A phenylalanine on a loop near the N-terminus was the most distinctive residue of the site on this target, a PA4642 family protein. The starting design was an 83-residue helical minibinder. Nothing was assayed: all structures and effects on binding are computed predictions.

Target: MALSQPATFNEEWSDERVFAYLNQLPPSGVNADFHVLYHAFKHMRPTDYERLLTQFIADGRDINAKDPEGQRIHDVIAKFPRQSAPFLEVLAKFA

Starting binder: SKFLEKLKTLEGLKELVREKVLEILKKEPDPEKVLYEARPYILKLIEEARKIGVKPTDNEQYELRGVAMDLIDEAEAARKAAQ

Computed backbone of the complex, before any changes:
Amino acid sequence: MALSQPATFNEEWSDERVFAYLNQLPPSGVNADFHVLYHAFKHMRPTDYERLLTQFIADGRDINAKDPEGQRIHDVIAKFPRQSAPFLEVLAKFA
Amino acid sequence: SKFLEKLKTLEGLKELVREKVLEILKKEPDPEKVLYEARPYILKLIEEARKIGVKPTDNEQYELRGVAMDLIDEAEAARKAAQ
């Protein structure tokens, strides 16, 4: 760890930190796979999201999982177009 | 503690973002507009942190956005539960 960096800030996320999102419990009434996709979108940078999705697919999870209104992650995040564009590019790799 | 002390840690920055987003949510029901209004404040916090030698990483900047989005989602859920 570089001594010149502030001691209170995290470095790049390890695979273990990224992959811990696969175990996030959904809110009541929300599909677990959808929750992982959306919760990670809110908190990860796009490159970490790609790392997550690689493992997500390897685990046999459903990238087309739907929220309670019947929308997939692609549809939900598209409502935030400035924030979602790089994530939509990542998602397209796993279509 | 003080504003400057909160700038020194990710937890302090999250607390400041939370306070601002809750303020915006009192008057703005549209989730995208709430996020749009919160974003300049987040960027200002990052700049203020940099002025005192604190350099939030790219991941940490996304975590601050996540605080805003979680609060927006919680507000949306509360509105639906009240219907």
């Amino acid at each position: 760890m570089a001594l010149s960096q502030p001691a209170t800030f995290n470095e790049e996320w390890s695979d273990e930190r990224v992959f811990a999102y696969l175990n996030q419990l959904p809110p009541s009434g929300v599909n677990a796979d959808f929750h992982v996709l959306y919760h990670a979108f809110k908190h990860m940078r796009p490159t970490d999201y790609e790392r997550l999705l690689t493992q997500f697919i390897a685990d046999g999870r459903d990238i087309n999982a739907k929220d309670p209104e019947g929308q997939r992650i692609h549809d939900v995040i598209a409502k935030f177009p400035r924030q979602s564009a790089p994530f939509l590019e990542v998602l397209a790799k796993f279509a | 503690s003080k504003f400057l002390e909160k700038l020194k840690t990710l937890e302090g920055l999250k607390e400041l973002v939370r306070e601002k987003v809750l303020e915006i949510l009192k008057k703005e029901p549209d989730p995208e507009k709430v996020l749009y209004e919160a974003r300049p404040y987040i960027l200002k916090l990052i700049e203020e942190a940099r002025k005192i030698g604190v350099k939030p990483t790219d991941n940490e900047q996304y975590e601050l956005r996540g605080v805003a989005m979680d609060l927006i989602d919680e507000a949306e859920a509360a509105r639906k539960a009240a219907q």

That phenylalanine, target Phe9, nestled among binder Leu10, Leu13, Val54 and Pro56. The binder's fourth helix ran along the target from Tyr38 to Pro46, while its third faced target Phe80, Arg82 and Gln83. Each variant carried substitutions in the binder and was compared with the baseline, the best design up to that point.

## Position 36

Histidine went in place of Tyr36, a third-helix residue that grazed target Arg82. The variant scored level with the baseline and was not kept. Histidine made the same marginal contact.

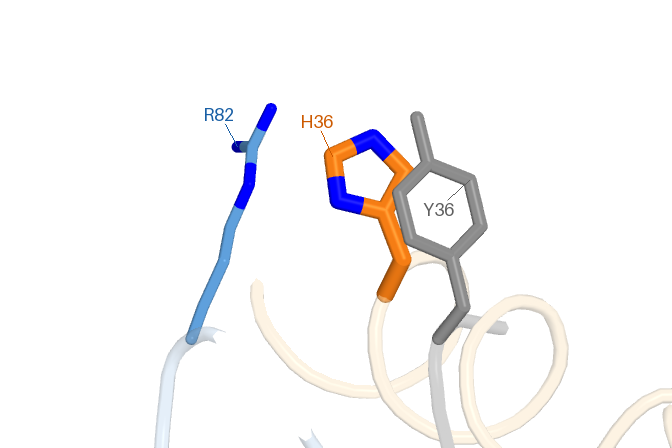
Histidine (orange) in place of Tyr36 (gray), with target Arg82 (blue). Only one of the repeated predictions is pictured each time, with dashes for its possible hydrogen bonds; some don't hold up in repeat predictions, and the text doesn't count them.

## Positions 32 and 73

This variant had tryptophan in place of Glu32 and leucine in place of Asp73. Glu32 had brushed target Lys79, Phe80 and Pro81; Asp73, on the fourth helix, had hydrogen-bonded to target Tyr38 and paired with Lys42. The combination scored far below the baseline. No reliable complex was modelled, and neither substitution could be blamed alone.

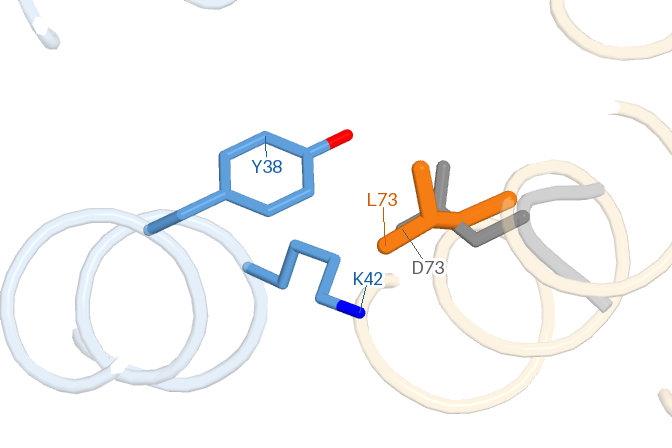
Leucine in place of Asp73, overlaid on the baseline pose beside target Tyr38 and Lys42.

## Position 73

Isoleucine in place of Asp73 changed only the partner of target Tyr38 and Lys42. It underperformed in silico. Its binding geometry was uncertain, but a branched hydrocarbon probably sat poorly beside a hydroxyl and a charged amine.

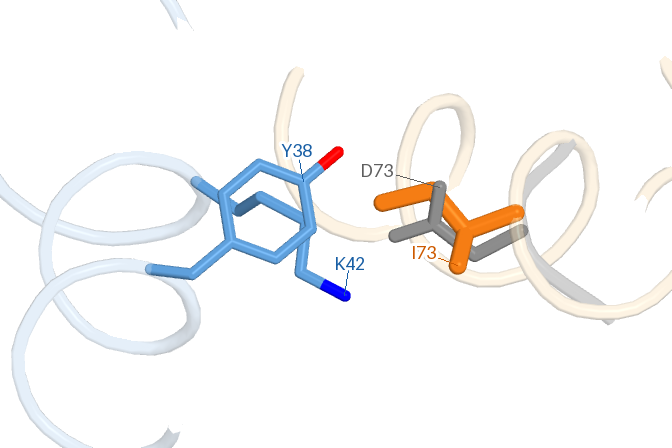
Isoleucine in place of Asp73, overlaid on the baseline pose beside target Tyr38 and Lys42.

## Position 66

Glutamate went in place of Gly66, whose backbone hydrogen-bonded to that of target Lys42. This was predicted to impair binding severely. No dependable pose emerged; the fourth helix likely passed too close to the target to accommodate the side chain.

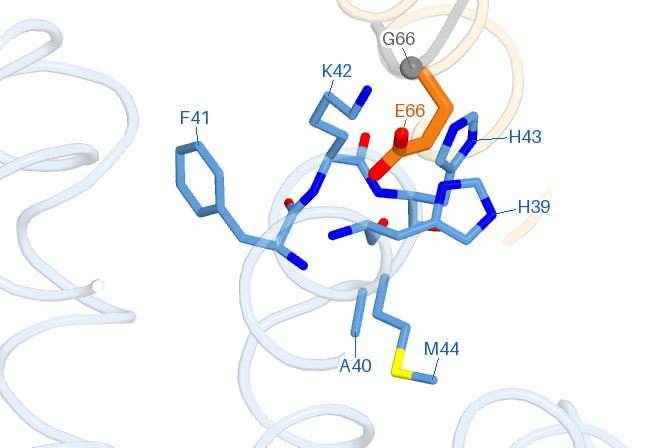
Glutamate in place of Gly66, overlaid on the baseline pose against target His39 through Met44.

## Position 65

Aspartate in place of Arg65 reversed the charge of a residue that hydrogen-bonded to the target backbone at Phe41 and Lys42 and lay against Phe87. The variant scored about the same, and the baseline stood. The binder shifted, pairing Asp65 with target Arg82 while losing the salt bridge from its Asp58 to target Arg45. The new arrangement may have offset the losses.

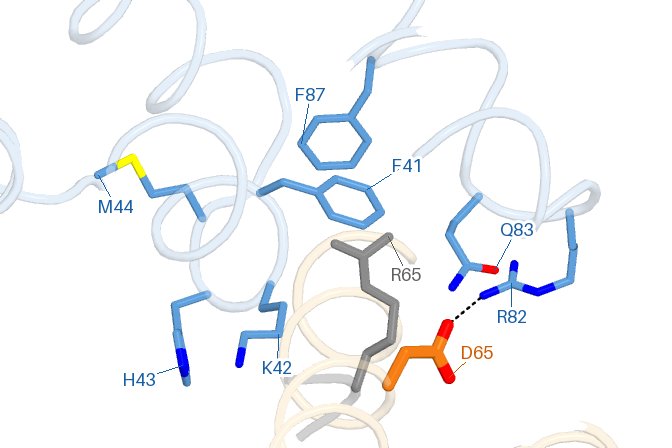
Aspartate in place of Arg65, with target Phe41, Lys42, Arg82, Gln83 and Phe87.

## Positions 39 and 69

Tryptophan in place of Arg39 came with glutamine in place of Met69. Arg39 had sat near target Arg82, and Met69 against target Phe41, Lys42 and Phe80. The variant was far inferior by the score and could not be placed with confidence. A polar amide between aromatic rings may have been costly, as may the tryptophan's bulk.

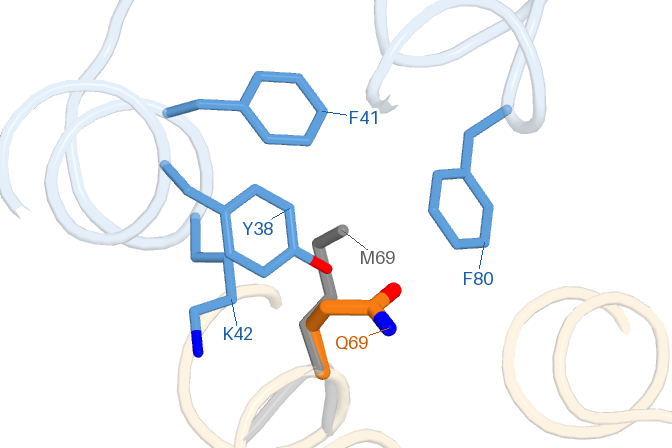
Glutamine in place of Met69, overlaid on the baseline pose among target Tyr38, Phe41, Lys42 and Phe80.

## Positions 57 and 59

Valine went in place of Thr57, a loop residue skimming target Asn10, and leucine in place of Asn59, which contacted target Trp13, Arg45 and Asp48. Predicted binding hardly changed, and neither was retained. Val57 only grazed target Glu11, and Leu59 target Ala7, suggesting that the asparagine's contacts were dispensable.

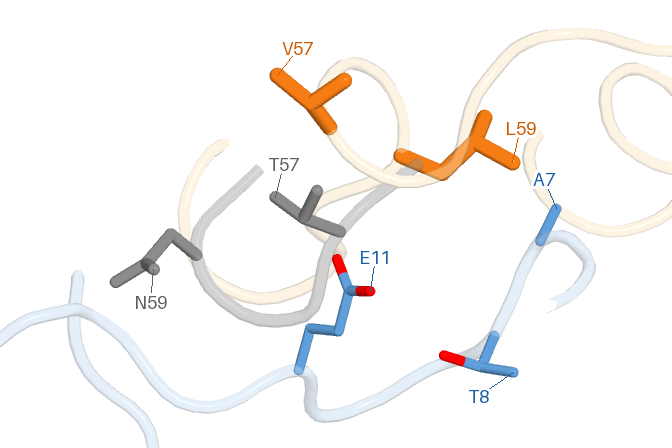
Leucine in place of Asn59 and valine in place of Thr57, near target Ala7, Thr8 and Glu11, with the old binder overlaid on the new pose.

## Positions 60 and 73

Methionine went in place of Glu60, which touched target Phe9 and the Asn10 backbone, and serine in place of Asp73, the partner of target Tyr38 and Lys42. The variant roughly matched the baseline in silico and was set aside. Met60 found no lasting partner, and Ser73 scarcely reached the target. A small polar residue seemed tolerable at 73, at least in this pairing.

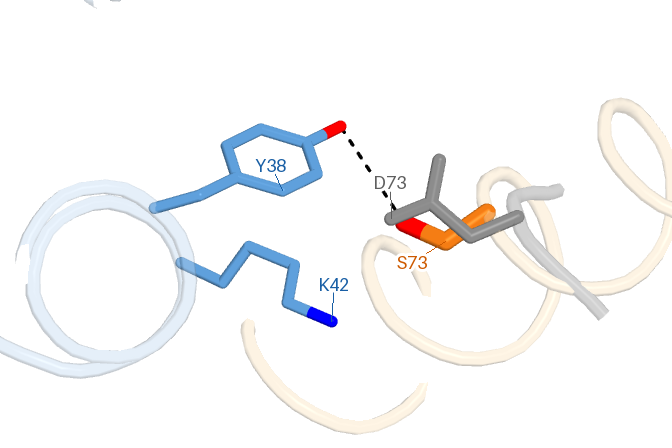
Serine in place of Asp73, with target Tyr38 and Lys42.

## Position 32

Lysine in place of Glu32 reversed a third-helix charge at the fringe of target Lys79, Phe80 and Pro81. It scored far above the baseline and replaced it. The contacts did not explain why: Lys32 made no persistent contact, and salt bridges from binder Asp58 and Lys80 to target Arg45 and Glu69 disappeared.

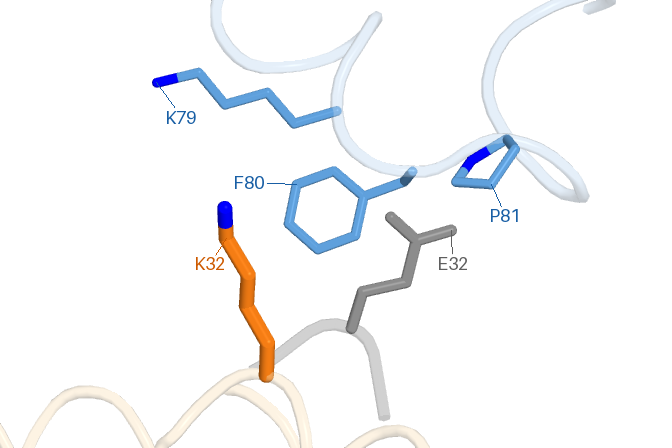
Lysine in place of Glu32, with target Lys79, Phe80 and Pro81.

## Positions 36 and 59

Glutamate went in place of Tyr36, now without a steady partner, and alanine in place of Asn59, which rested on target Arg45. The pair outperformed the baseline in silico and was carried forward. Glu36 formed a salt bridge with target Arg82, while Ala59 stayed against Arg45. The charge pairing was a plausible cause, though neither substitution was tested alone.

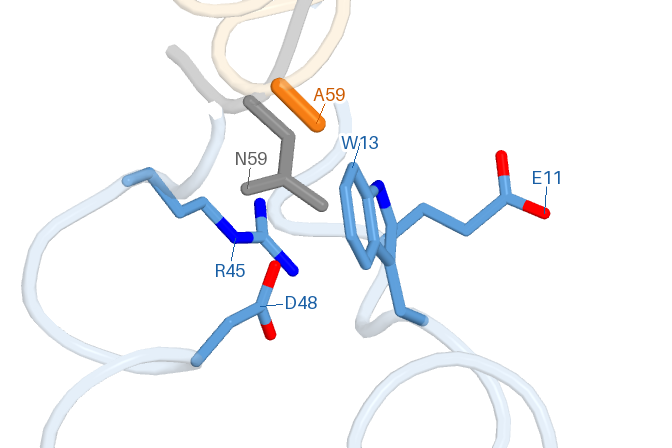
Alanine in place of Asn59, with target Glu11, Trp13, Arg45 and Asp48.

## Positions 58 and 69

Alanine in place of Asp58, then just brushing target Arg45, accompanied leucine in place of Met69, which lay against target Phe41, Lys42 and Phe80. The variant scored below the baseline. Leu69 lost Phe41, perhaps because it lacked methionine's reach, although removing the aspartate could also have contributed.

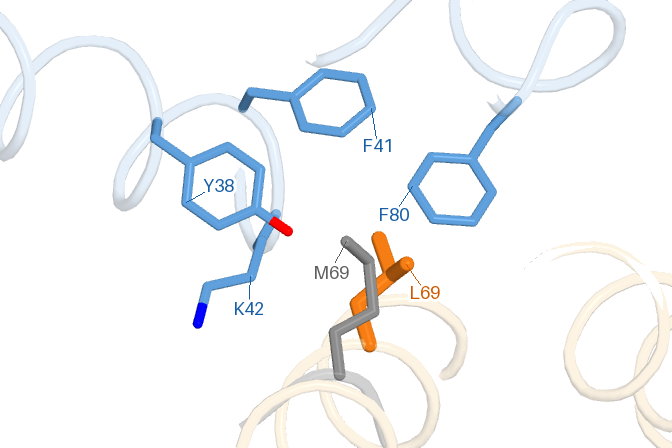
Leucine in place of Met69, with target Tyr38, Phe41, Lys42 and Phe80.

## Position 32 again

Glutamate in place of Lys32, which had no stable target contact, restored the starting residue. This was inferior by the score, even though Glu32 settled against target Pro81. The preference for lysine thus held in both backgrounds, possibly through longer-range electrostatics or an effect within the binder.

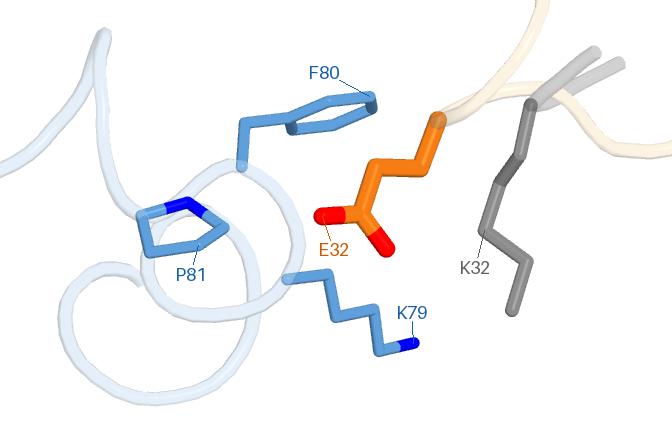
Glutamate in place of Lys32, with target Lys79, Phe80 and Pro81.

## Position 55

Methionine went in place of Lys55, a loop residue with no regular target partner. It was predicted to impair binding. Met55 reached target Pro6, while binder Arg65 let go of target Gln83; neither change clearly accounted for the result.

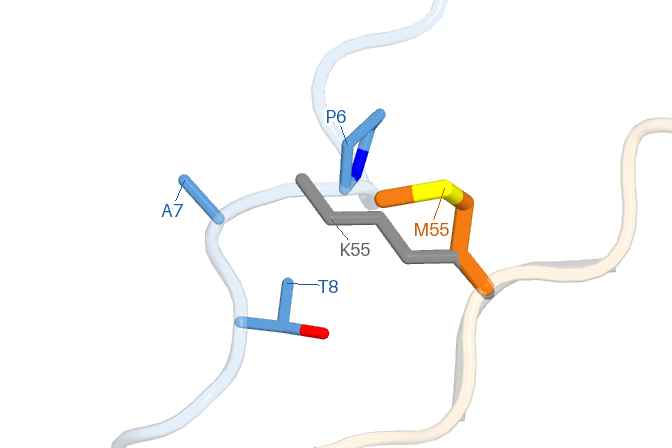
Methionine in place of Lys55, with target Pro6, Ala7 and Thr8.

## Position 39

Glutamine in place of Arg39 removed a positive charge lying against target Arg82. The variant scored on a par with the baseline and was not adopted. Gln39 grazed target Gln83, and binder Asp58 regained its bridge to target Arg45. Any repulsion between the neighbouring arginines had apparently cost little.

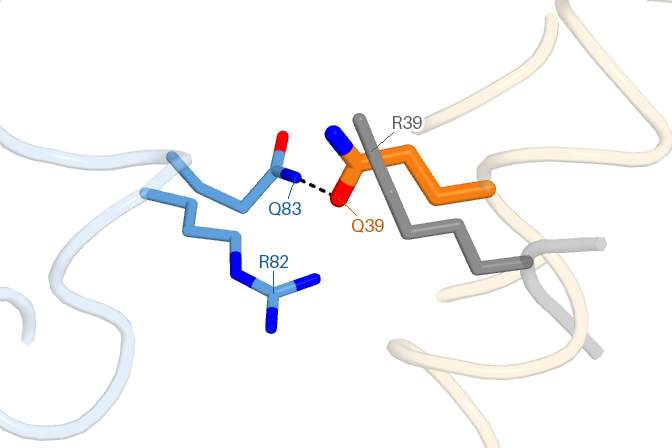
Glutamine in place of Arg39, with target Arg82 and Gln83.

## Position 62

Isoleucine went in place of Tyr62, which extended from the fourth helix across target Met44, Arg45, Pro46 and Phe87. It underperformed badly in silico. Ile62 touched target His43, Met44 and Arg45 but missed Pro46 and Phe87, and binder Arg65 lost contacts too. The broad ring probably filled a space that isoleucine could not span.

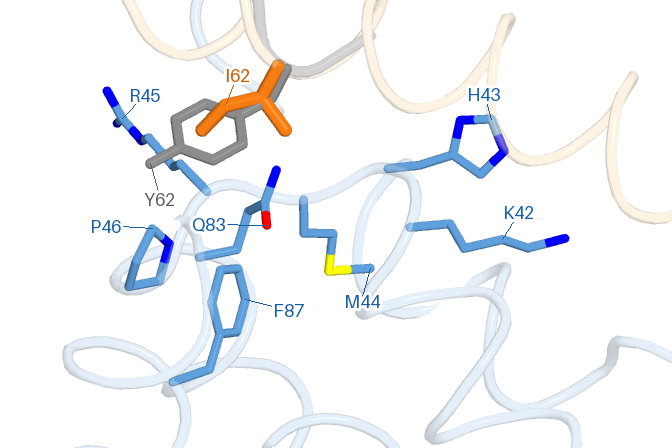
Isoleucine in place of Tyr62, with target Lys42 through Pro46, Gln83 and Phe87.

## Position 65 again

Glutamate went in place of Arg65, which engaged the target's Phe41 and Lys42 backbone, Gln83 and Phe87. It scored far below the baseline. Glu65 kept only a hydrogen bond to Gln83; binder Gly66 lost its backbone bond, and binder Met69 its contact with Phe41. Unlike the earlier aspartate, it found no bridge to target Arg82, perhaps because binder Glu36 now claimed that partner.

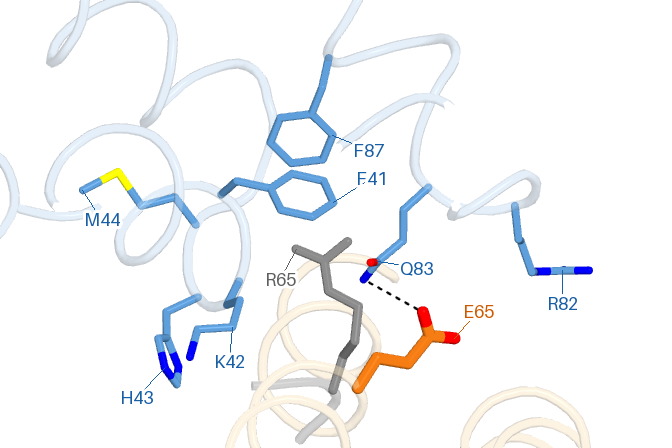
Glutamate in place of Arg65, with target Phe41, Lys42, Arg82, Gln83 and Phe87.

## Position 73 again

Isoleucine in place of Asp73, still the partner of target Tyr38 and Lys42, was tried on the current baseline. It was predicted to impair binding greatly. Again no trustworthy pose resulted, consistent with a polar patch unsuited to hydrophobic bulk.

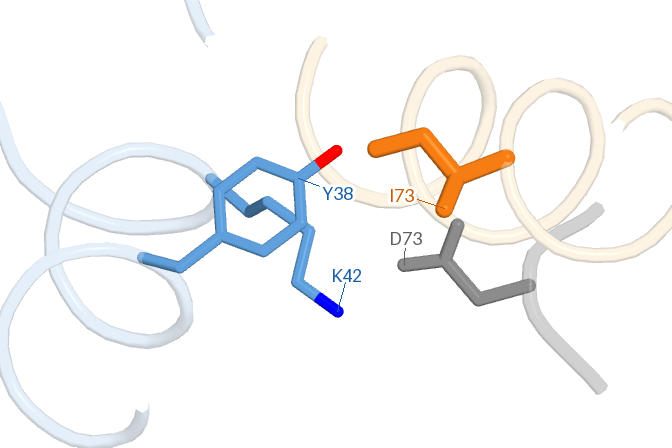
Isoleucine in place of Asp73, overlaid on the baseline pose beside target Tyr38 and Lys42.

## Position 60

Asparagine went in place of Glu60, early in the fourth helix, which by then only skimmed target Ser4. The variant was superior by the score and became the baseline. Asn60 lay against target Phe9, where a shorter, neutral side chain may have fitted better, and binder Asp58 again paired with target Arg45. Binder Arg65 lost its hydrogen bond to target Gln83, suggesting that bond was not essential.

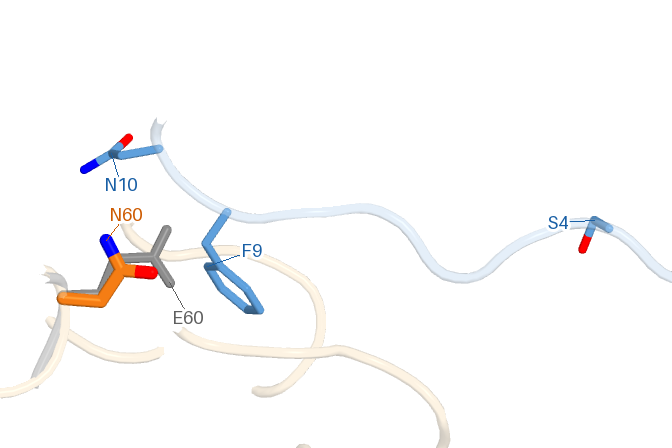
Asparagine in place of Glu60, with target Ser4, Phe9 and Asn10.

## What the predictions favored

The best design scored far above the start. It carried lysine in place of Glu32, glutamate in place of Tyr36, alanine in place of Asn59 and asparagine in place of Glu60.

Final binder: SKFLEKLKTLEGLKELVREKVLEILKKEPDPKKVLEEARPYILKLIEEARKIGVKPTDANQYELRGVAMDLIDEAEAARKAAQ

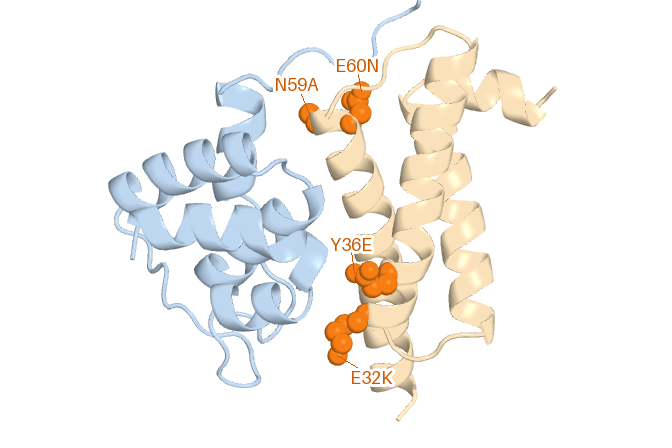
The final complex, with the target pale blue, the binder pale orange and the substituted side chains as orange spheres.

The binder's fourth helix carried most of the modelled interface. The predictions favored an aromatic ring at 62 reaching target Pro46 and Phe87, arginine at 65 and glycine at 66 against the target backbone, methionine at 69 between target Phe41 and Phe80, and aspartate at 73 facing target Tyr38 and Lys42. The binder's hydrophobic cluster around target Phe9 persisted, as did its Glu63 and Asp70 bridges to target Arg17 and Lys42, but none of these residues was varied.

At the binder's edges, the predictions preferred lysine at 32, asparagine at 60, and glutamate at 36 together with alanine at 59. They argued against hydrophobic bulk at 73, isoleucine at 62, glutamate at 65 or 66, methionine at 55 and, on the evidence of paired substitutions only, replacing Met69.